Target: a bacterial DinB superfamily protein

Target sequence: MAEALRELSLSSYPEIAAEIERLERAGYRPLGKWNLGQICKHLNYYFRGSLDGFGFMMPWLARKFWGRPLVMKFLVEGSMRRGQMTAPQSVPKGEVDDAAEIAAAKELLSRLETADSVHPSPLAGELSVEEWKRLHCIHAAHHLSFLVPEEQE

Starting binder sequence: MKKLSKKEYDELLDKISKIFEKAIIEKWLKENGIEANLEEKIEIANKKFSPDMSKEEIRKILLN

A model of the two together, with the target as the first chain:
Amino acid sequence: MAEALRELSLSSYPEIAAEIERLERAGYRPLGKWNLGQICKHLNYYFRGSLDGFGFMMPWLARKFWGRPLVMKFLVEGSMRRGQMTAPQSVPKGEVDDAAEIAAAKELLSRLETADSVHPSPLAGELSVEEWKRLHCIHAAHHLSFLVPEEQE
Amino acid sequence: MKKLSKKEYDELLDKISKIFEKAIIEKWLKENGIEANLEEKIEIANKKFSPDMSKEEIRKILLN
């Protein structure tokens, strides 16, 4: 049986950065396969893609009948289900440089905070700046909820 | 116009997701030249596609 995930609600890019810094500072116990650096590398793929482009799109039938409905469900519910499959390109391969990925995440979150345009989601197609922000917050909260902070709060 | 309950919509979307997830896994294996039996596919996909996707979930997707 999987342990229950902690509840984590994030609503802004600075809140994502603050939670990453908290986990780095306090230490954590992972409930899943990924450590903080690996989670950051995974999130950085999507942060960077939304800012700079992903270089591909899923076929329009997959977007219309699967990808966009799925992403819209995430946005409406404010959560992602456990066990959601991710793109193989976004999966970290083995160990990562944790400090480098954390630093990159903070830099990318700063860029996102001031971005006035974004690129389409390969899965969902066009998303607004605000929709991408909500999606990034939901996505980050999902993965960071697998890390149990060691501070007493 | 179709009027699905939230439960019916979620179940439909879950079924659609498994179809696309299976297709994605199998396409990736084919593109990488990987010939594998079911158990080998499960192990490979477990490493490749999600930190929190269990082997049992992957088995259900592949047998869908």

All structures and binding outcomes here are computational predictions, and none has been measured.

## Round 1: position 13

Q: What does L13V do to the starting binder?

A: It is predicted to bind far more weakly. L13, in the binder's first helix, rests against target P69, L70 and K73, and the valine variant has no reliable placement on the target. Valine is shorter and less suited to a helix, so it may not fill this patch. The starting design remains the running best.

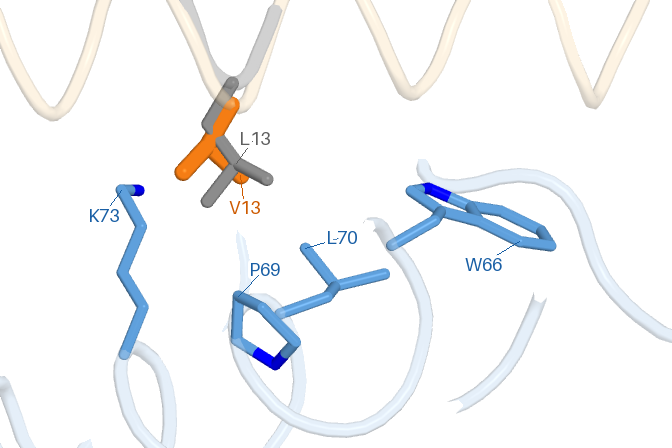
L13V near target W66, P69, L70 and K73, with the old side chain gray, the new one orange and target residues blue. In every panel, a dashed line is a polar contact in that particular model; the text follows the consensus of the predictions, so the two can differ.

## Round 2: along the first helix

Q: How does L13A/I24T/I25S fare?

A: Computed binding goes down sharply, and no credible complex emerges. Besides shortening L13, this replaces binder I24, which touches target W66 and M85, and I25, which also touches M85. Small or polar side chains probably cover these nonpolar surfaces poorly, though the edits cannot be judged separately. None is kept.

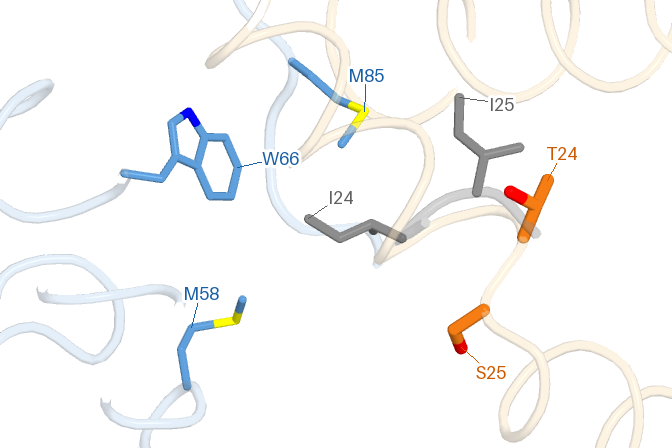
I24T/I25S overlaid on the earlier pose, near target M58, W66 and M85.

## Round 3: position 51

Q: What happens with P51D in the binder's loop?

A: The result is a large predicted loss. The proline sits against target W34 and H143, while the aspartate variant cannot be docked with confidence. A charge may be costly beside the tryptophan ring, where it would have to shed water. The edit is dropped.

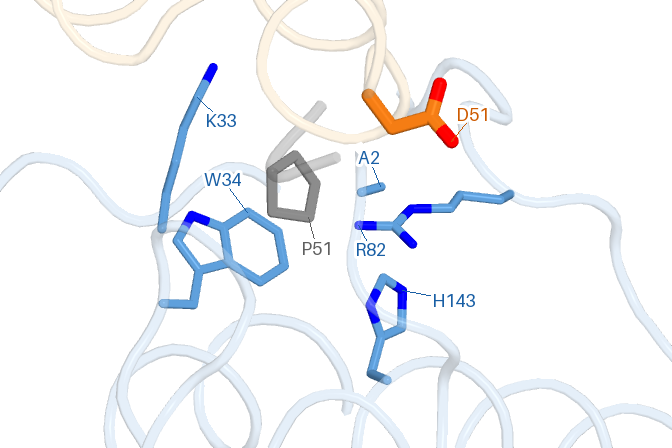
P51D overlaid on the earlier pose, near target K33, W34 and H143.

## Round 4: positions 10, 21 and 25

Q: What comes of D10Q/E21M/I25Y?

A: Predicted binding is much weaker, and the binder's position becomes uncertain. In the first helix, D10Q removes a negative charge near target E77, E21M gives up a salt bridge to target R81, and I25Y puts a bulky ring where isoleucine meets target M85. Crowding there could outweigh any relief of repulsion, but no edit is isolated. The running best stands.

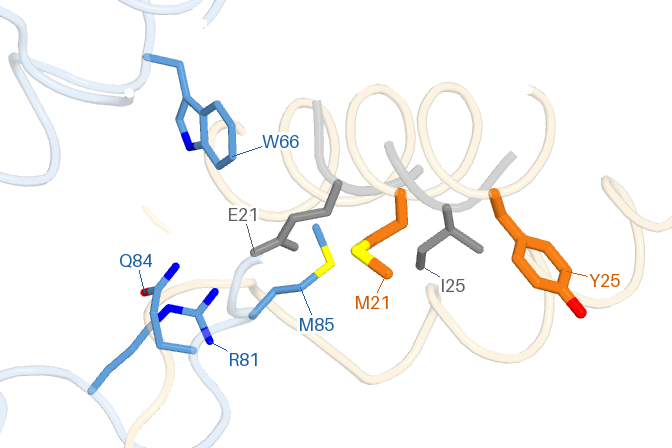
E21M/I25Y overlaid on the earlier pose, near target W66, R81 and M85.

## Round 5: two helices and the loop

Q: What is the effect of E21Q/N46V/P51A?

A: Predicted binding is improved. Binder Q21 still lies against target M85 but loses the salt bridge to R81, which now pairs with binder D14. In the second helix, V46 gives up asparagine's side-chain hydrogen bond to target K33 but keeps the backbone one. A51 still touches target W34, though no longer H143.

Elsewhere, binder I24 reaches target M58, and the backbone of binder S50 bonds to K33. The smaller, uncharged alanine may let the loop settle differently, but the credit belongs to the set as a whole. All three edits enter the running best.

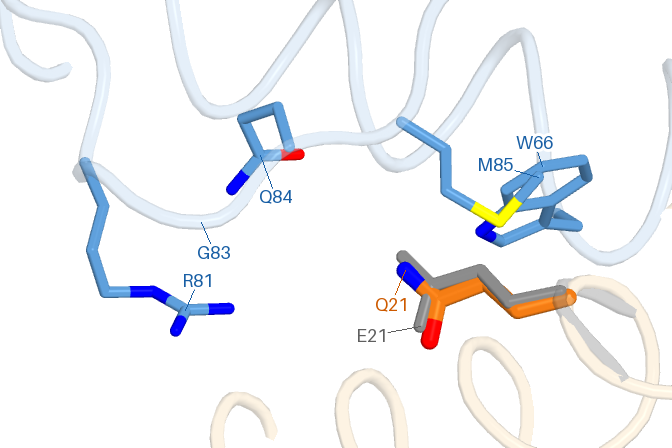
E21Q near target W66, R81 and M85.

## Round 6: position 57

Q: How does the running best respond to E57S?

A: Computed binding falls steeply, leaving no dependable model of the complex. E57, in the binder's third helix, forms a salt bridge with target R82 that short, neutral serine cannot make. That may contribute, although serine could also unsettle the helix. E57 stays.

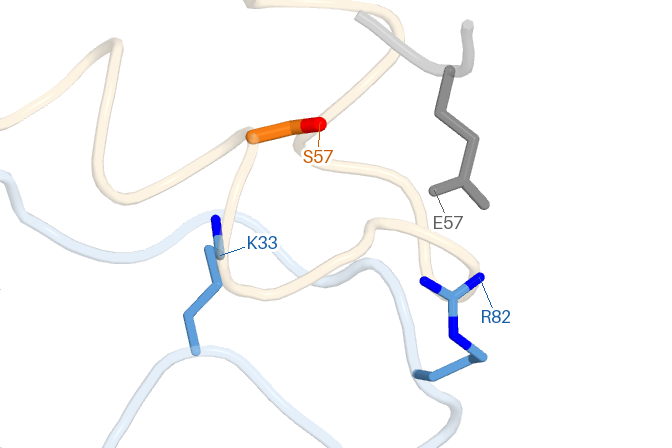
E57S overlaid on the earlier pose, near target K33 and R82.

## Round 7: positions 13, 20 and 52

Q: What follows from L13V/F20V/D52Y?

A: The variant is predicted to bind much more weakly, with no convincing fit. L13V has already fared badly alone. F20V removes the first-helix ring that covers target A62 and W66. D52Y replaces a loop aspartate that nestles against target R82 and F146 and hydrogen bonds to H142 and the G83 backbone. Any of these could be responsible, and all are discarded.

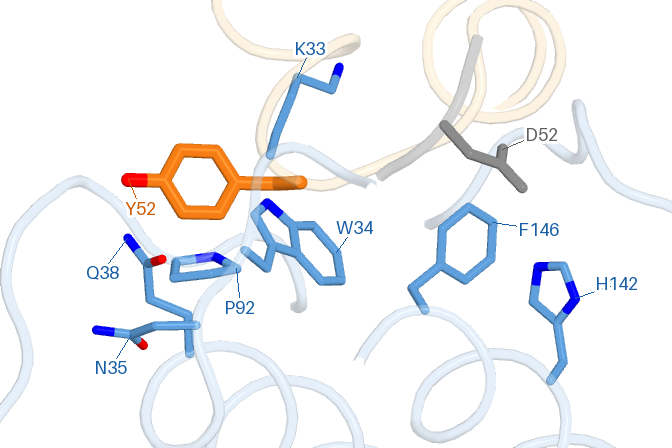
D52Y overlaid on the earlier pose, near target W34, H142 and F146.

## Round 8: positions 10, 53 and 57

Q: Where does D10T/M53W/E57W lead?

A: It brings a large predicted loss and an unresolved binding mode. Binder D10, though close to target E77, has a salt bridge with K73 in the running best, and threonine cannot keep it. The tryptophans replace binder M53, a loop residue lying on target G83 and M85, and the charged E57. Bulk and lost charge pairing are both plausible causes. Nothing is carried forward.

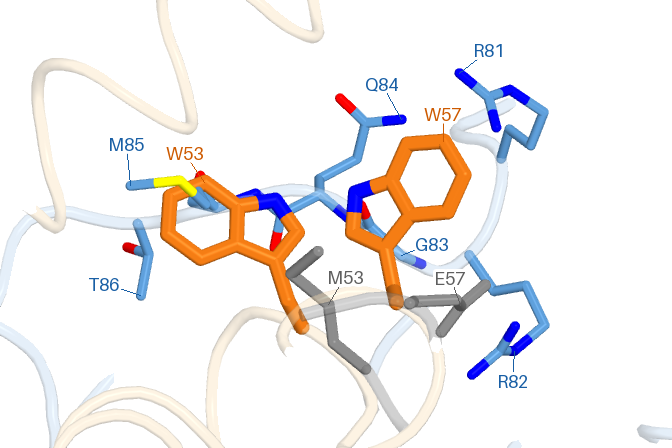
M53W/E57W overlaid on the earlier pose, near target R82, G83 and M85.

## Round 9: three tyrosines

Q: How does Q21Y/M53Y/E57Y compare with the running best?

A: Predicted binding is greatly reduced, and the complex cannot be modelled reliably. Binder Q21 and M53 both touch target M85, while E57 pairs with R82. Rigid rings may fit this stretch of target loop less well than the flexible side chains they replace, though their separate effects are unknown. The set is rejected.

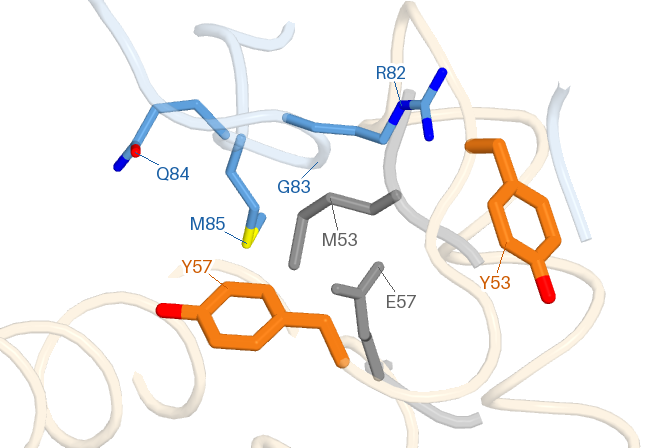
M53Y/E57Y near target R82, G83 and M85.

## Round 10: positions 16, 17 and 53

Q: What does I16V/S17R/M53N change?

A: Computed binding drops a long way, with no trustworthy pose. In the first helix, binder I16 and S17 both touch target W66, and the serine hydrogen bonds to it. Valine offers less surface, arginine may be too large, and asparagine makes position 53 polar beside target M85. The cause cannot be narrowed down, and the running best is retained.

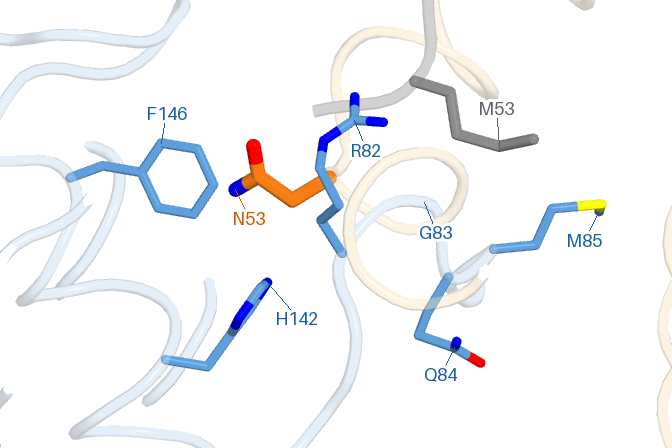
M53N overlaid on the earlier pose, near target G83, M85 and F146.

## Round 11: position 58

Q: What does I58A do in the binder's third helix?

A: Predicted binding is stronger. Neither isoleucine nor alanine makes lasting contact with the target here, so the effect is presumably indirect. Binder Q21 gains contact with target W66, while target R82 loses its backbone hydrogen bond with binder D52 and its salt bridge with E57.

The binder may sit a little differently, but the contacts do not clearly explain the gain. The salt bridge evidently can be spared here, so its loss may not be the whole story in round 6. I58A joins the running best.

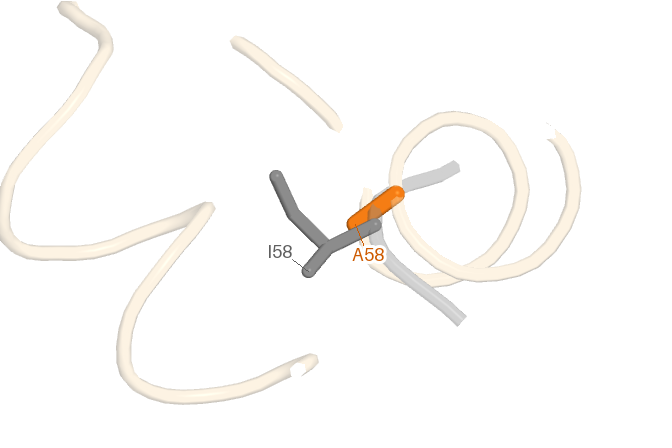
I58A, with no target residue close enough to be drawn.

## Round 12: position 6

Q: What is the outcome of K6L?

A: The binder is predicted to bind far more weakly and finds no well-defined position. K6, early in the first helix, forms a salt bridge with target E77. Leucine cannot, and it may leave the repulsion between E77 and binder D10 less well offset. The lysine is kept.

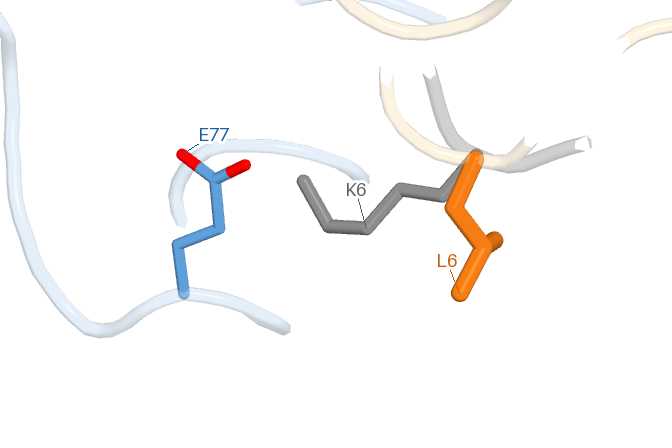
K6L overlaid on the earlier pose, near target E77.

## Round 13: position 52

Q: What happens with D52W?

A: Computed binding goes down heavily. The tryptophan still touches target R82 and F146 and also reaches G32, but the aspartate's hydrogen bonds to H142 and the G83 backbone disappear. Binder M53 loses touch with G83 too. Extra surface apparently cannot replace a small, well-placed hydrogen-bond acceptor. The edit is not adopted.

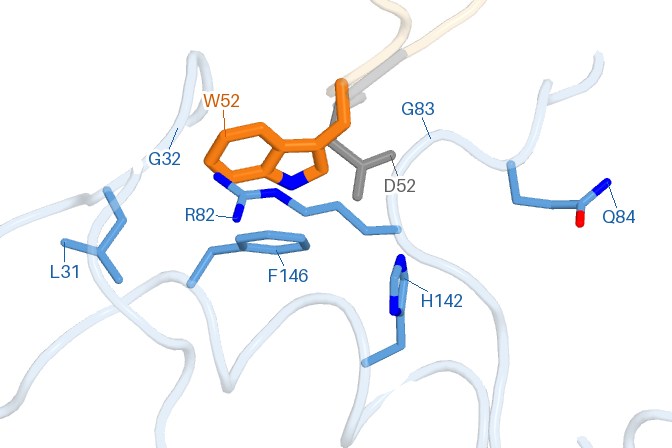
D52W near target G32, R82, G83, H142 and F146.

## Round 14: positions 17, 50 and 52

Q: How does S17R/S50E/D52Q turn out?

A: Predicted binding is much weaker, and no confident arrangement is found. Binder S17 loses the hydroxyl that bonds to target W66, and S50, whose backbone bonds to target K33, becomes larger and charged. Glutamine at 52 can hydrogen bond but may be too long for the aspartate's site by target G83 and H142. These possibilities remain unseparated, and the running best holds.

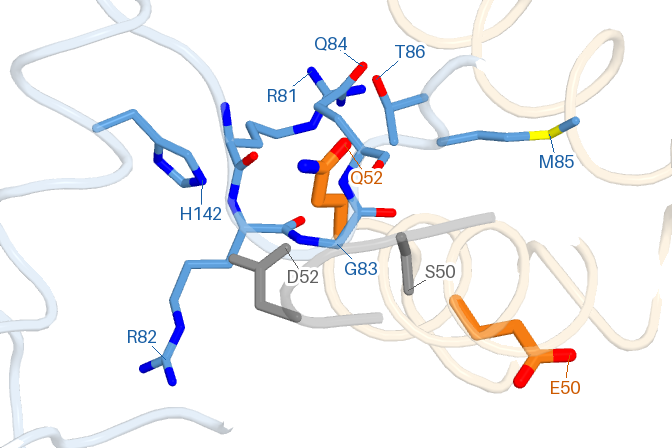
S50E/D52Q overlaid on the earlier pose, near target R82, G83 and H142.

## Round 15: position 48

Q: What results from K48P in the binder's second helix?

A: There is a large predicted loss, and the docking becomes unreliable. K48 only grazes target P88 and V91, so lost contact explains little. Proline more likely distorts the helix and displaces neighbouring binder F49, which lies on target M85 and P88 and bonds to T86 backbone to backbone. K48 remains.

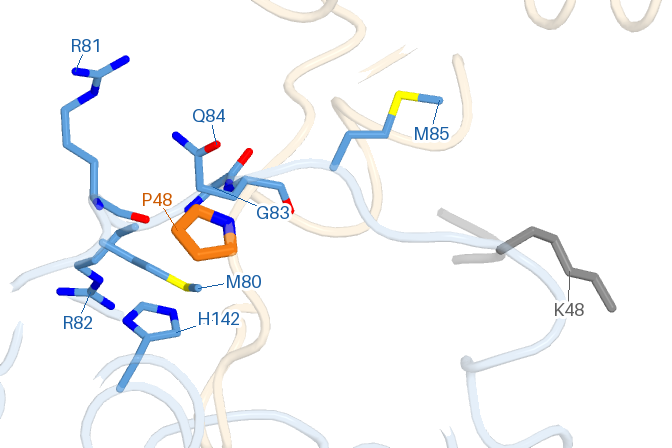
K48P overlaid on the earlier pose, near target R82, G83 and M85.

## Round 16: position 53

Q: What difference does M53F make?

A: Predicted binding is sharply reduced. Phenylalanine touches target G83 and M85 just as methionine does, so the contacts do not account for the result. Methionine's slender, flexible chain may suit the space better, which would also fit the tryptophan and tyrosine variants. The running best keeps M53.

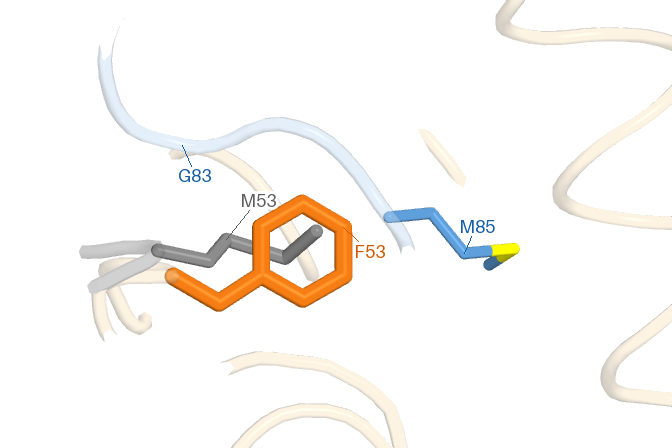
M53F near target G83 and M85.

## What the predictions favor

The best design overall carries E21Q/N46V/P51A/I58A. It is predicted to bind far more tightly than the starting binder, and its interface is modelled with confidence.

Final binder sequence: MKKLSKKEYDELLDKISKIFQKAIIEKWLKENGIEANLEEKIEIAVKKFSADMSKEEARKILLN

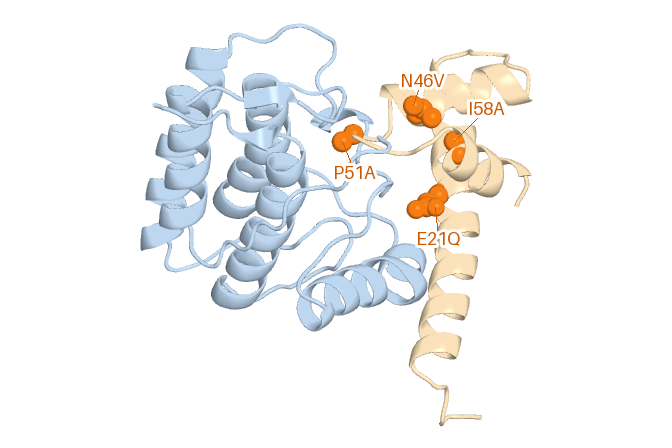
The final complex, with the target pale blue, the binder pale orange and side chains that differ from the start as orange spheres.

Along the binder's first helix, the predictions favor nonpolar cover: leucine at 13 against target P69 and K73, and I16, F20, I24 and I25 over the surface formed by target A62, W66 and M85. Small S17 supplies a hydrogen bond to W66, with neutral Q21 nearby. Apart from L13, these positions change only in combinations, so their individual needs are less certain. Charges complement this patch, with binder K6 facing target E77, D10 facing K73 and D14 facing R81.

In the binder's loop, the predictions favor a small, uncharged residue at 51 beside target W34, aspartate at 52 for G83 and H142, and methionine at 53 against M85. Backbone hydrogen bonds from binder V46 and S50 to target K33, and from F49 to T86, also line the interface. Binder W28 and F49 cover target P88, though neither is varied. Away from the interface, alanine is preferred to isoleucine at 58.

The predictions disfavor shortening L13, removing the charge of K6, placing proline at 48 or aspartate at 51, and putting aromatic rings at 52 or 53. They also favor keeping E57, even though its salt bridge is absent from the final model.